# Substitutions in a minibinder against the putative peroxiredoxin bcp

The target was the bacterial putative peroxiredoxin bcp.

Target sequence: MNKIKAGDKAPIFNAKNQDNKDISLYSFGNKTIILYFYPKDMTKGCTIENKEFSELIKEFDILDAVIIGISPDSIESHKKFITKENLKQMLISDSTKEIANSYGVWVEKSMYGRKYMGILRSTFIIKDGIIKEAFYNVKSSGHAEKILNMLKNF

Starting binder sequence: MPINPPNSAEARRQLRQELEDLRDFQRELRQARRSAGPGQQEEIDDAMDDLDDIIRQLRRALRQLDQ

The two are predicted to dock like this:
Amino acid sequence: MNKIKAGDKAPIFNAKNQDNKDISLYSFGNKTIILYFYPKDMTKGCTIENKEFSELIKEFDILDAVIIGISPDSIESHKKFITKENLKQMLISDSTKEIANSYGVWVEKSMYGRKYMGILRSTFIIKDGIIKEAFYNVKSSGHAEKILNMLKNF
Amino acid sequence: MPINPPNSAEARRQLRQELEDLRDFQRELRQARRSAGPGQQEEIDDAMDDLDDIIRQLRRALRQLDQ
Repeated sequence: MNKIKAGDKAPIFNAKNQDNKDISLYSFGNKTIILYFYPKDMTKGCTIENKEFSELIKEFDILDAVIIGISPDSIESHKKFITKENLKQMLISDSTKEIANSYGVWVEKSMYGRKYMGILRSTFIIKDGIIKEAFYNVKSSGHAEKILNMLKNF
Repeated sequence: MPINPPNSAEARRQLRQELEDLRDFQRELRQARRSAGPGQQEEIDDAMDDLDDIIRQLRRALRQLDQ
């Protein structure tokens, strides 16, 4: 599978959010979508990333951008994670990893000579169904602000 | 990972072996984490999260073989 890059058509998705509501790529009109993939709710790195996006939610809203986190966790896990950490963004459930696979971020990883399948921490900026930017193998800390600053320079 | 063998005992043995191998891998990652810098620690933690998900799926498959 070729890596998704700026200019490509964004893969269509449909998933349930933490409130069991159907969310699709086209649920947000002309708004910019910030779709970020992370491995698992309630872990240290994932909590840092999710909290940093949440802390900046109003800044993204001013720029007409909606923040959507996605992981293989259940909608129940997402609801608990949101409540525990007081997260403000939407989280969608990709338990089959079908969406991660279509975005090319359900990948074979290698560590210490061992291979395994995993979620590549990544972020996609999407507008009008088109990928504006794609970020792969991102770090949890500082990432949300990097995305915000990128949006300001569009 | 498709599990569709004609012999349930063979399938069960293969799933149990894979589970054991993944747990050994997690043990290796925990050991490596102790001497890793912060960036490598984050990568190891993400790997542990990915492995937890795989293990959960294999245990579910093993339970389904028990009918």

Every structure and binding outcome described here was predicted by computation, and none was measured.

## F25->H

Predicted binding was reduced by F25->H in binder helix 1, and the starting design remained the template. The phenylalanine had rested against target R114 and Y116, whereas the mutant could not be placed reliably. The smaller, more polar histidine probably covered this surface less well.

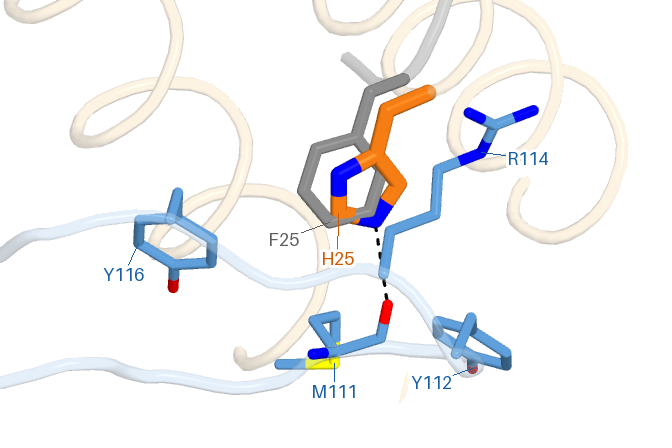
F25->H near target M111, Y112, R114 and Y116, with the old side chain gray, the new one orange and target residues blue. Only one of the repeated predictions is pictured each time, with dashes for its possible hydrogen bonds; the description keeps to bonds found in a majority of the models.

## E28->F

With E28->F, also in helix 1, computed binding went up. The binder exchanged a salt bridge to target R114 for packing against target Y112, and binder D21 lost its backbone hydrogen bond to R114. Contact between aromatic rings apparently outweighed these polar interactions. This mutant became the template.

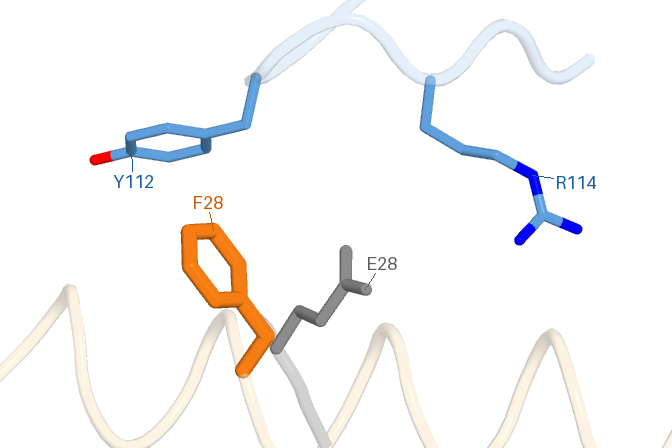
E28->F beside target Y112 and R114.

## A47->L

The helix 2 substitution A47->L was computed to be strongly unfavorable and was discarded. Alanine had nestled against target M111 and Y116. Leucine left the binding arrangement uncertain, suggesting too little room for a larger side chain, even a hydrophobic one.

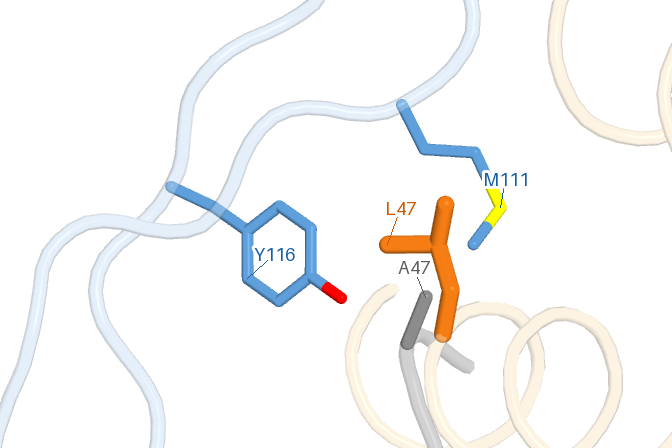
A47->L with target M111 and Y116.

## R12->A

R12->A in helix 1 left predicted binding essentially unchanged, and the template kept its arginine. Neither side chain touched the target consistently, which likely explained why removing the charge mattered little.

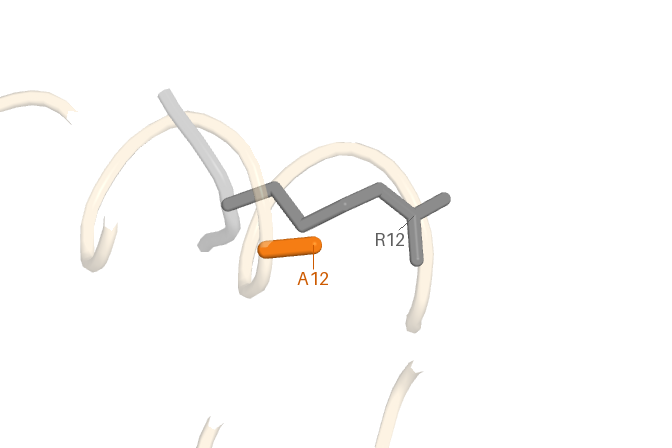
R12->A, with no target residue near enough to be drawn.

## A47->D

Computed binding fell sharply with A47->D, which was not retained. No dependable complex replaced the one in which alanine met target M111 and Y116. Like leucine, aspartate presumably crowded the site, with the added cost of burying a charge.

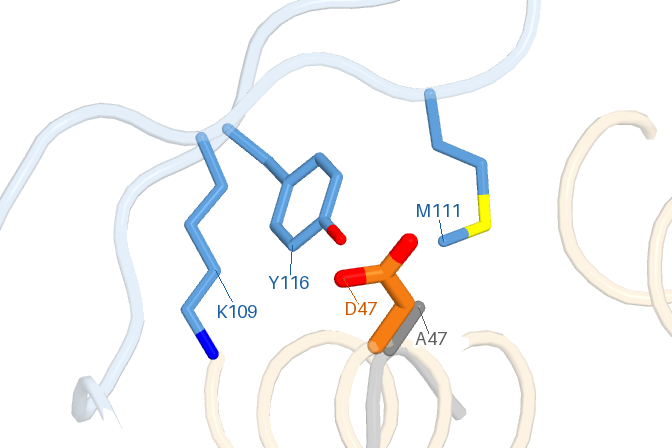
A47->D laid onto the template's pose, with target K109, M111 and Y116.

## L51->I

Predicted binding stayed about level after L51->I in helix 2, so leucine was kept. It had packed against target Y116, which isoleucine only grazed. Close contact from this position therefore seemed dispensable.

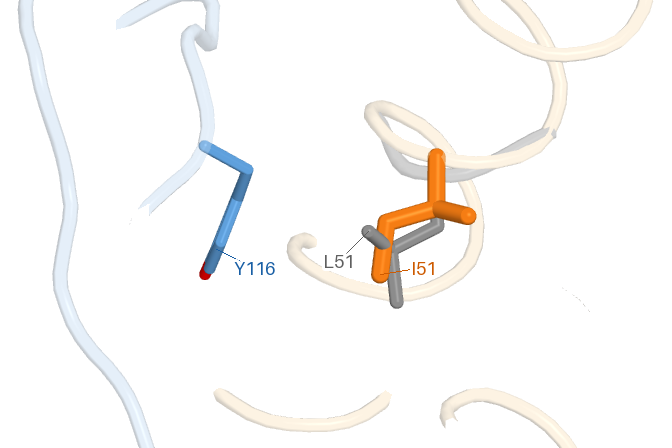
L51->I next to target Y116.

## F25->W and Q40->F

Together, F25->W in helix 1 and Q40->F in helix 2 reduced predicted binding, and both were dropped. Tryptophan kept the template's contacts with target M111, R114 and Y116. Binder F40 settled against target M111 and Y112, which glutamine had only brushed, but binder I44 lost its contact with Y112. The added bulk may have disturbed existing packing, although neither substitution could be blamed alone.

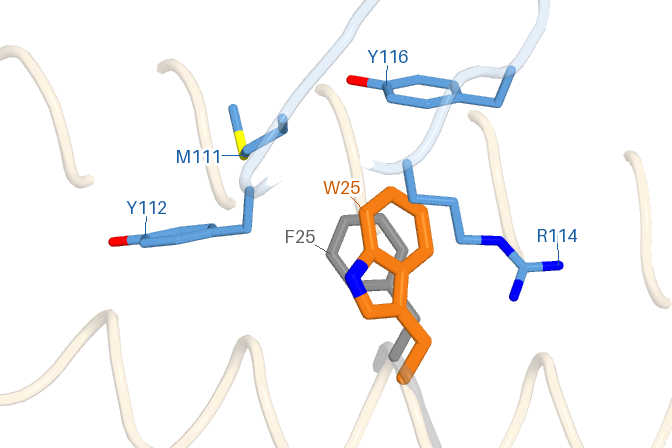
F25->W among target M111, Y112, R114 and Y116.

## G39->D

G39->D in helix 2 was computed to be roughly neutral and was not adopted. Aspartate formed a salt bridge with target K139, which glycine had scarcely reached. The attraction may have only repaid the cost of drawing both charges away from water.

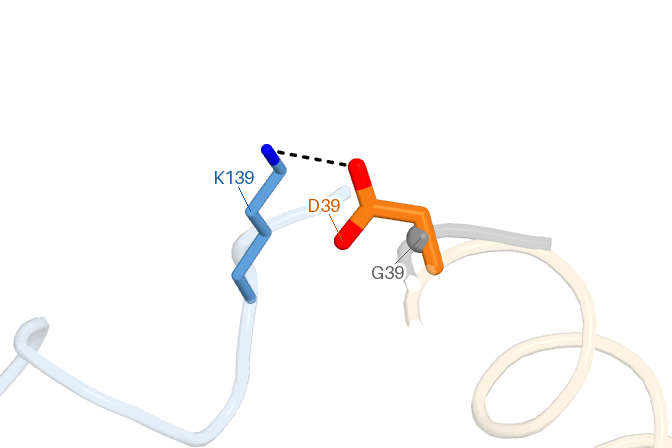
G39->D and target K139.

## A47->Y

A large drop in computed binding followed A47->Y, and alanine again stayed. Its fit against target M111 and Y116 gave way to a poorly defined complex. Aliphatic, acidic and aromatic replacements had now all fared badly, pointing to size as the shared problem.

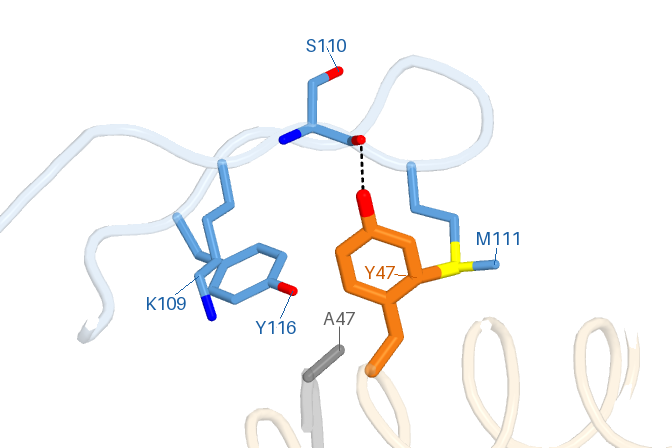
A47->Y near target K109, S110, M111 and Y116.

## F25->H alongside F28

Repeated on the template containing F28, F25->H greatly reduced predicted binding and was rejected. Binder F25 had lain across target M111, R114 and Y116, while histidine again yielded no trustworthy placement. The nearby ring at binder position 28 evidently could not compensate.

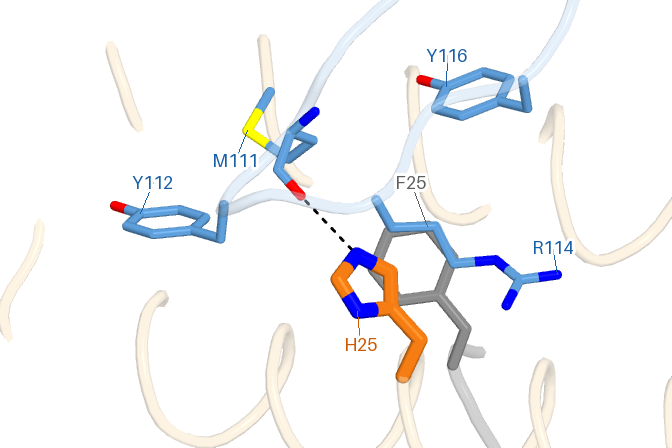
F25->H with target M111, Y112, R114 and Y116.

## L22->Y and I54->L

Predicted binding was improved by combining L22->Y in helix 1 with I54->L in helix 2, and both entered the template. Binder position 22 made only glancing contact with target R114 before and after. At position 54, isoleucine had skimmed target Y116 and M117, whereas leucine packed against target W106 and M117. Leucine's different branching plausibly suited this hydrophobic patch, but neither substitution was tested alone.

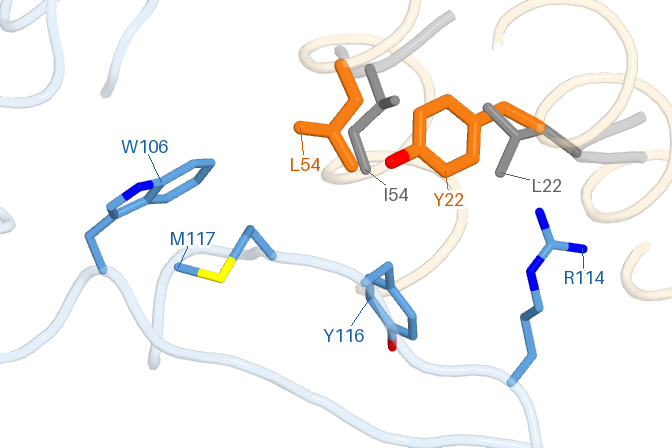
L22->Y and I54->L with target W106, R114, Y116 and M117.

## D49->G

D49->G in helix 2 was computed to be favorable and was carried forward. Aspartate had pressed against target K40 and T43 and hydrogen-bonded to T43, while glycine hardly met either. These diminished contacts did not explain the gain, particularly as glycine usually destabilizes helices.

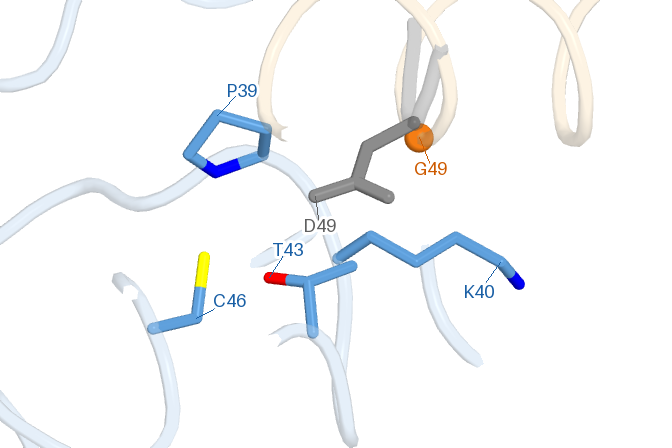
D49->G near target P39, K40, T43 and C46.

## F25->K

Computed binding went down with F25->K, so the template kept phenylalanine. Lysine still lay against target R114 and hydrogen-bonded to the backbone of target K115, but it gave up target M111 and Y116. Elsewhere, binder F28 gained contact with R114, and binder E43 and I44 with M111. The backbone hydrogen bond between binder D21 and R114, which had reappeared in the template, was lost. The new contacts apparently could not replace a well-fitting hydrophobic ring.

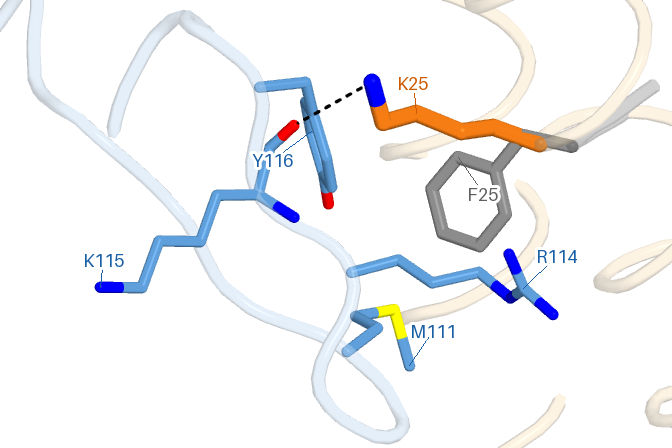
F25->K beside target M111, R114, K115 and Y116.

## D53->E and R56->N

The helix 2 pair D53->E and R56->N made no appreciable difference to predicted binding, and neither was kept. Glutamate preserved the salt bridge to target K97, added one to target K40 and leaned on target P72 and K97. Asparagine removed a positive charge from beside K40, and binder Q57 gained a hydrogen bond to K97. However, binder R60 now approached K97, a repulsion that may have offset these gains.

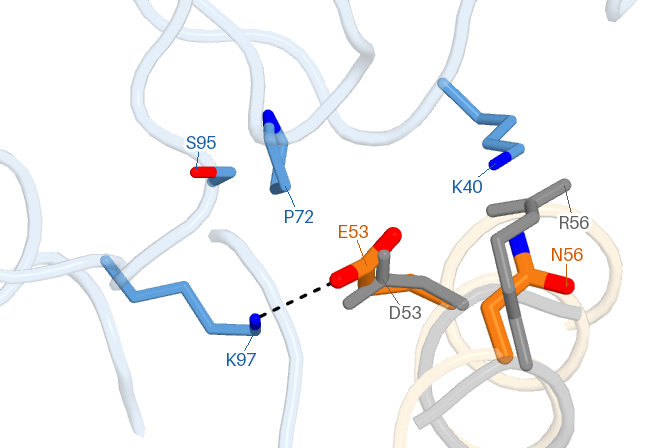
D53->E and R56->N with target K40, P72, S95 and K97.

## Q57->T

After Q57->T in helix 2, computed binding was about the same, and the template stood. Threonine hydrogen-bonded to target K97, where glutamine had made faint contact with target S95 and K97. Binder L54 regained packing against target M117, which had lapsed in the template, while binder E43 lost its salt bridge to target K139. These changes possibly cancelled out.

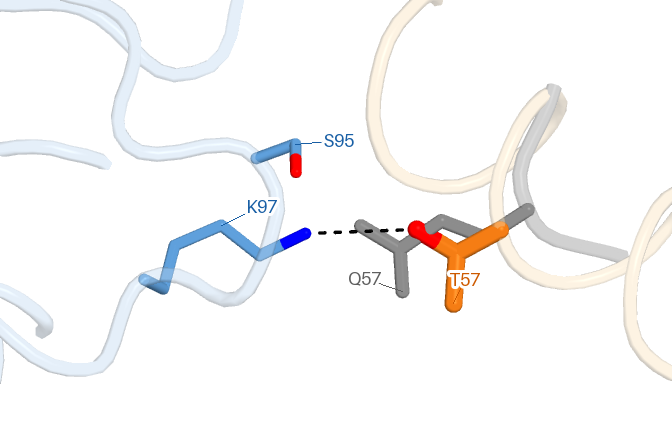
Q57->T near target S95 and K97.

## E43->D and M48->I

Predicted binding was effectively unchanged by E43->D with M48->I, both in helix 2, and the pair was left out. The shorter acid maintained the salt bridge to target K139, and binder position 48 had no persistent target contact with either side chain, consistent with the neutral result.

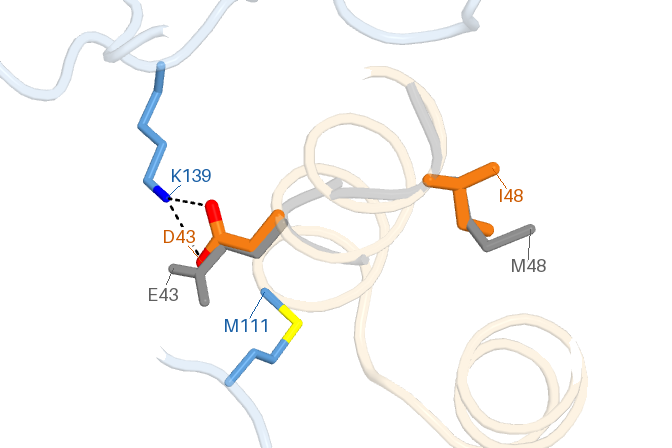
E43->D and M48->I with target M111 and K139.

## The design carrying L22->Y, E28->F, D49->G and I54->L

The best design overall combined these four substitutions. Its predicted binding was greatly improved over that of the starting design, and its interface was modelled with confidence.

Final binder sequence: MPINPPNSAEARRQLRQELEDYRDFQRFLRQARRSAGPGQQEEIDDAMGDLDDLIRQLRRALRQLDQ

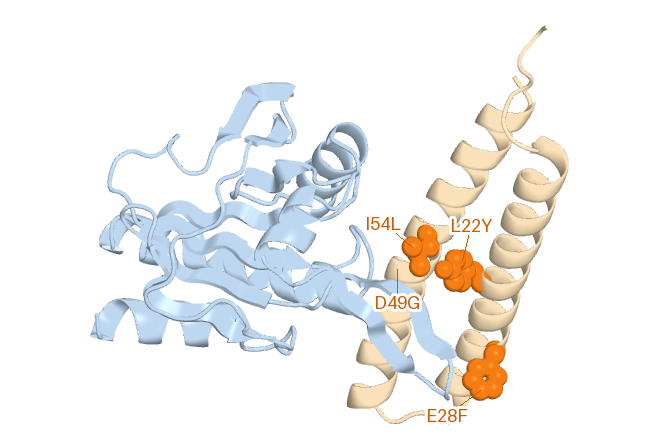
The whole final complex, with the target pale blue, the binder pale orange and side chains that differ from the start as orange spheres.

The predictions favored a binder that covered target M111, Y112 and Y116 with closely fitting nonpolar side chains. Binder position 25 did best with phenylalanine and position 47 with the small alanine. At position 28, phenylalanine was preferred to glutamate, joining binder L29, A32 and I44 around target Y112. Position 51 accepted leucine or isoleucine. Leucine at position 54 reached target W106, although its benefit was seen only together with binder Y22. Glycine was preferred to aspartate at position 49, for reasons that remained unclear.

Around this core, the favored design kept acidic side chains facing the target's basic ones: binder E43, D46, D50 and D53 paired with target K139, R121, K109 and K97, respectively. Binder E42 also hydrogen-bonded to target S140. None of these acids was replaced by a neutral residue, so their individual importance was not established, and additional salt bridges brought no clear computed gain. The changes to avoid, according to the predictions, were anything larger than alanine at binder position 47, polar or charged residues at position 25, and the bulky combination of W25 with F40.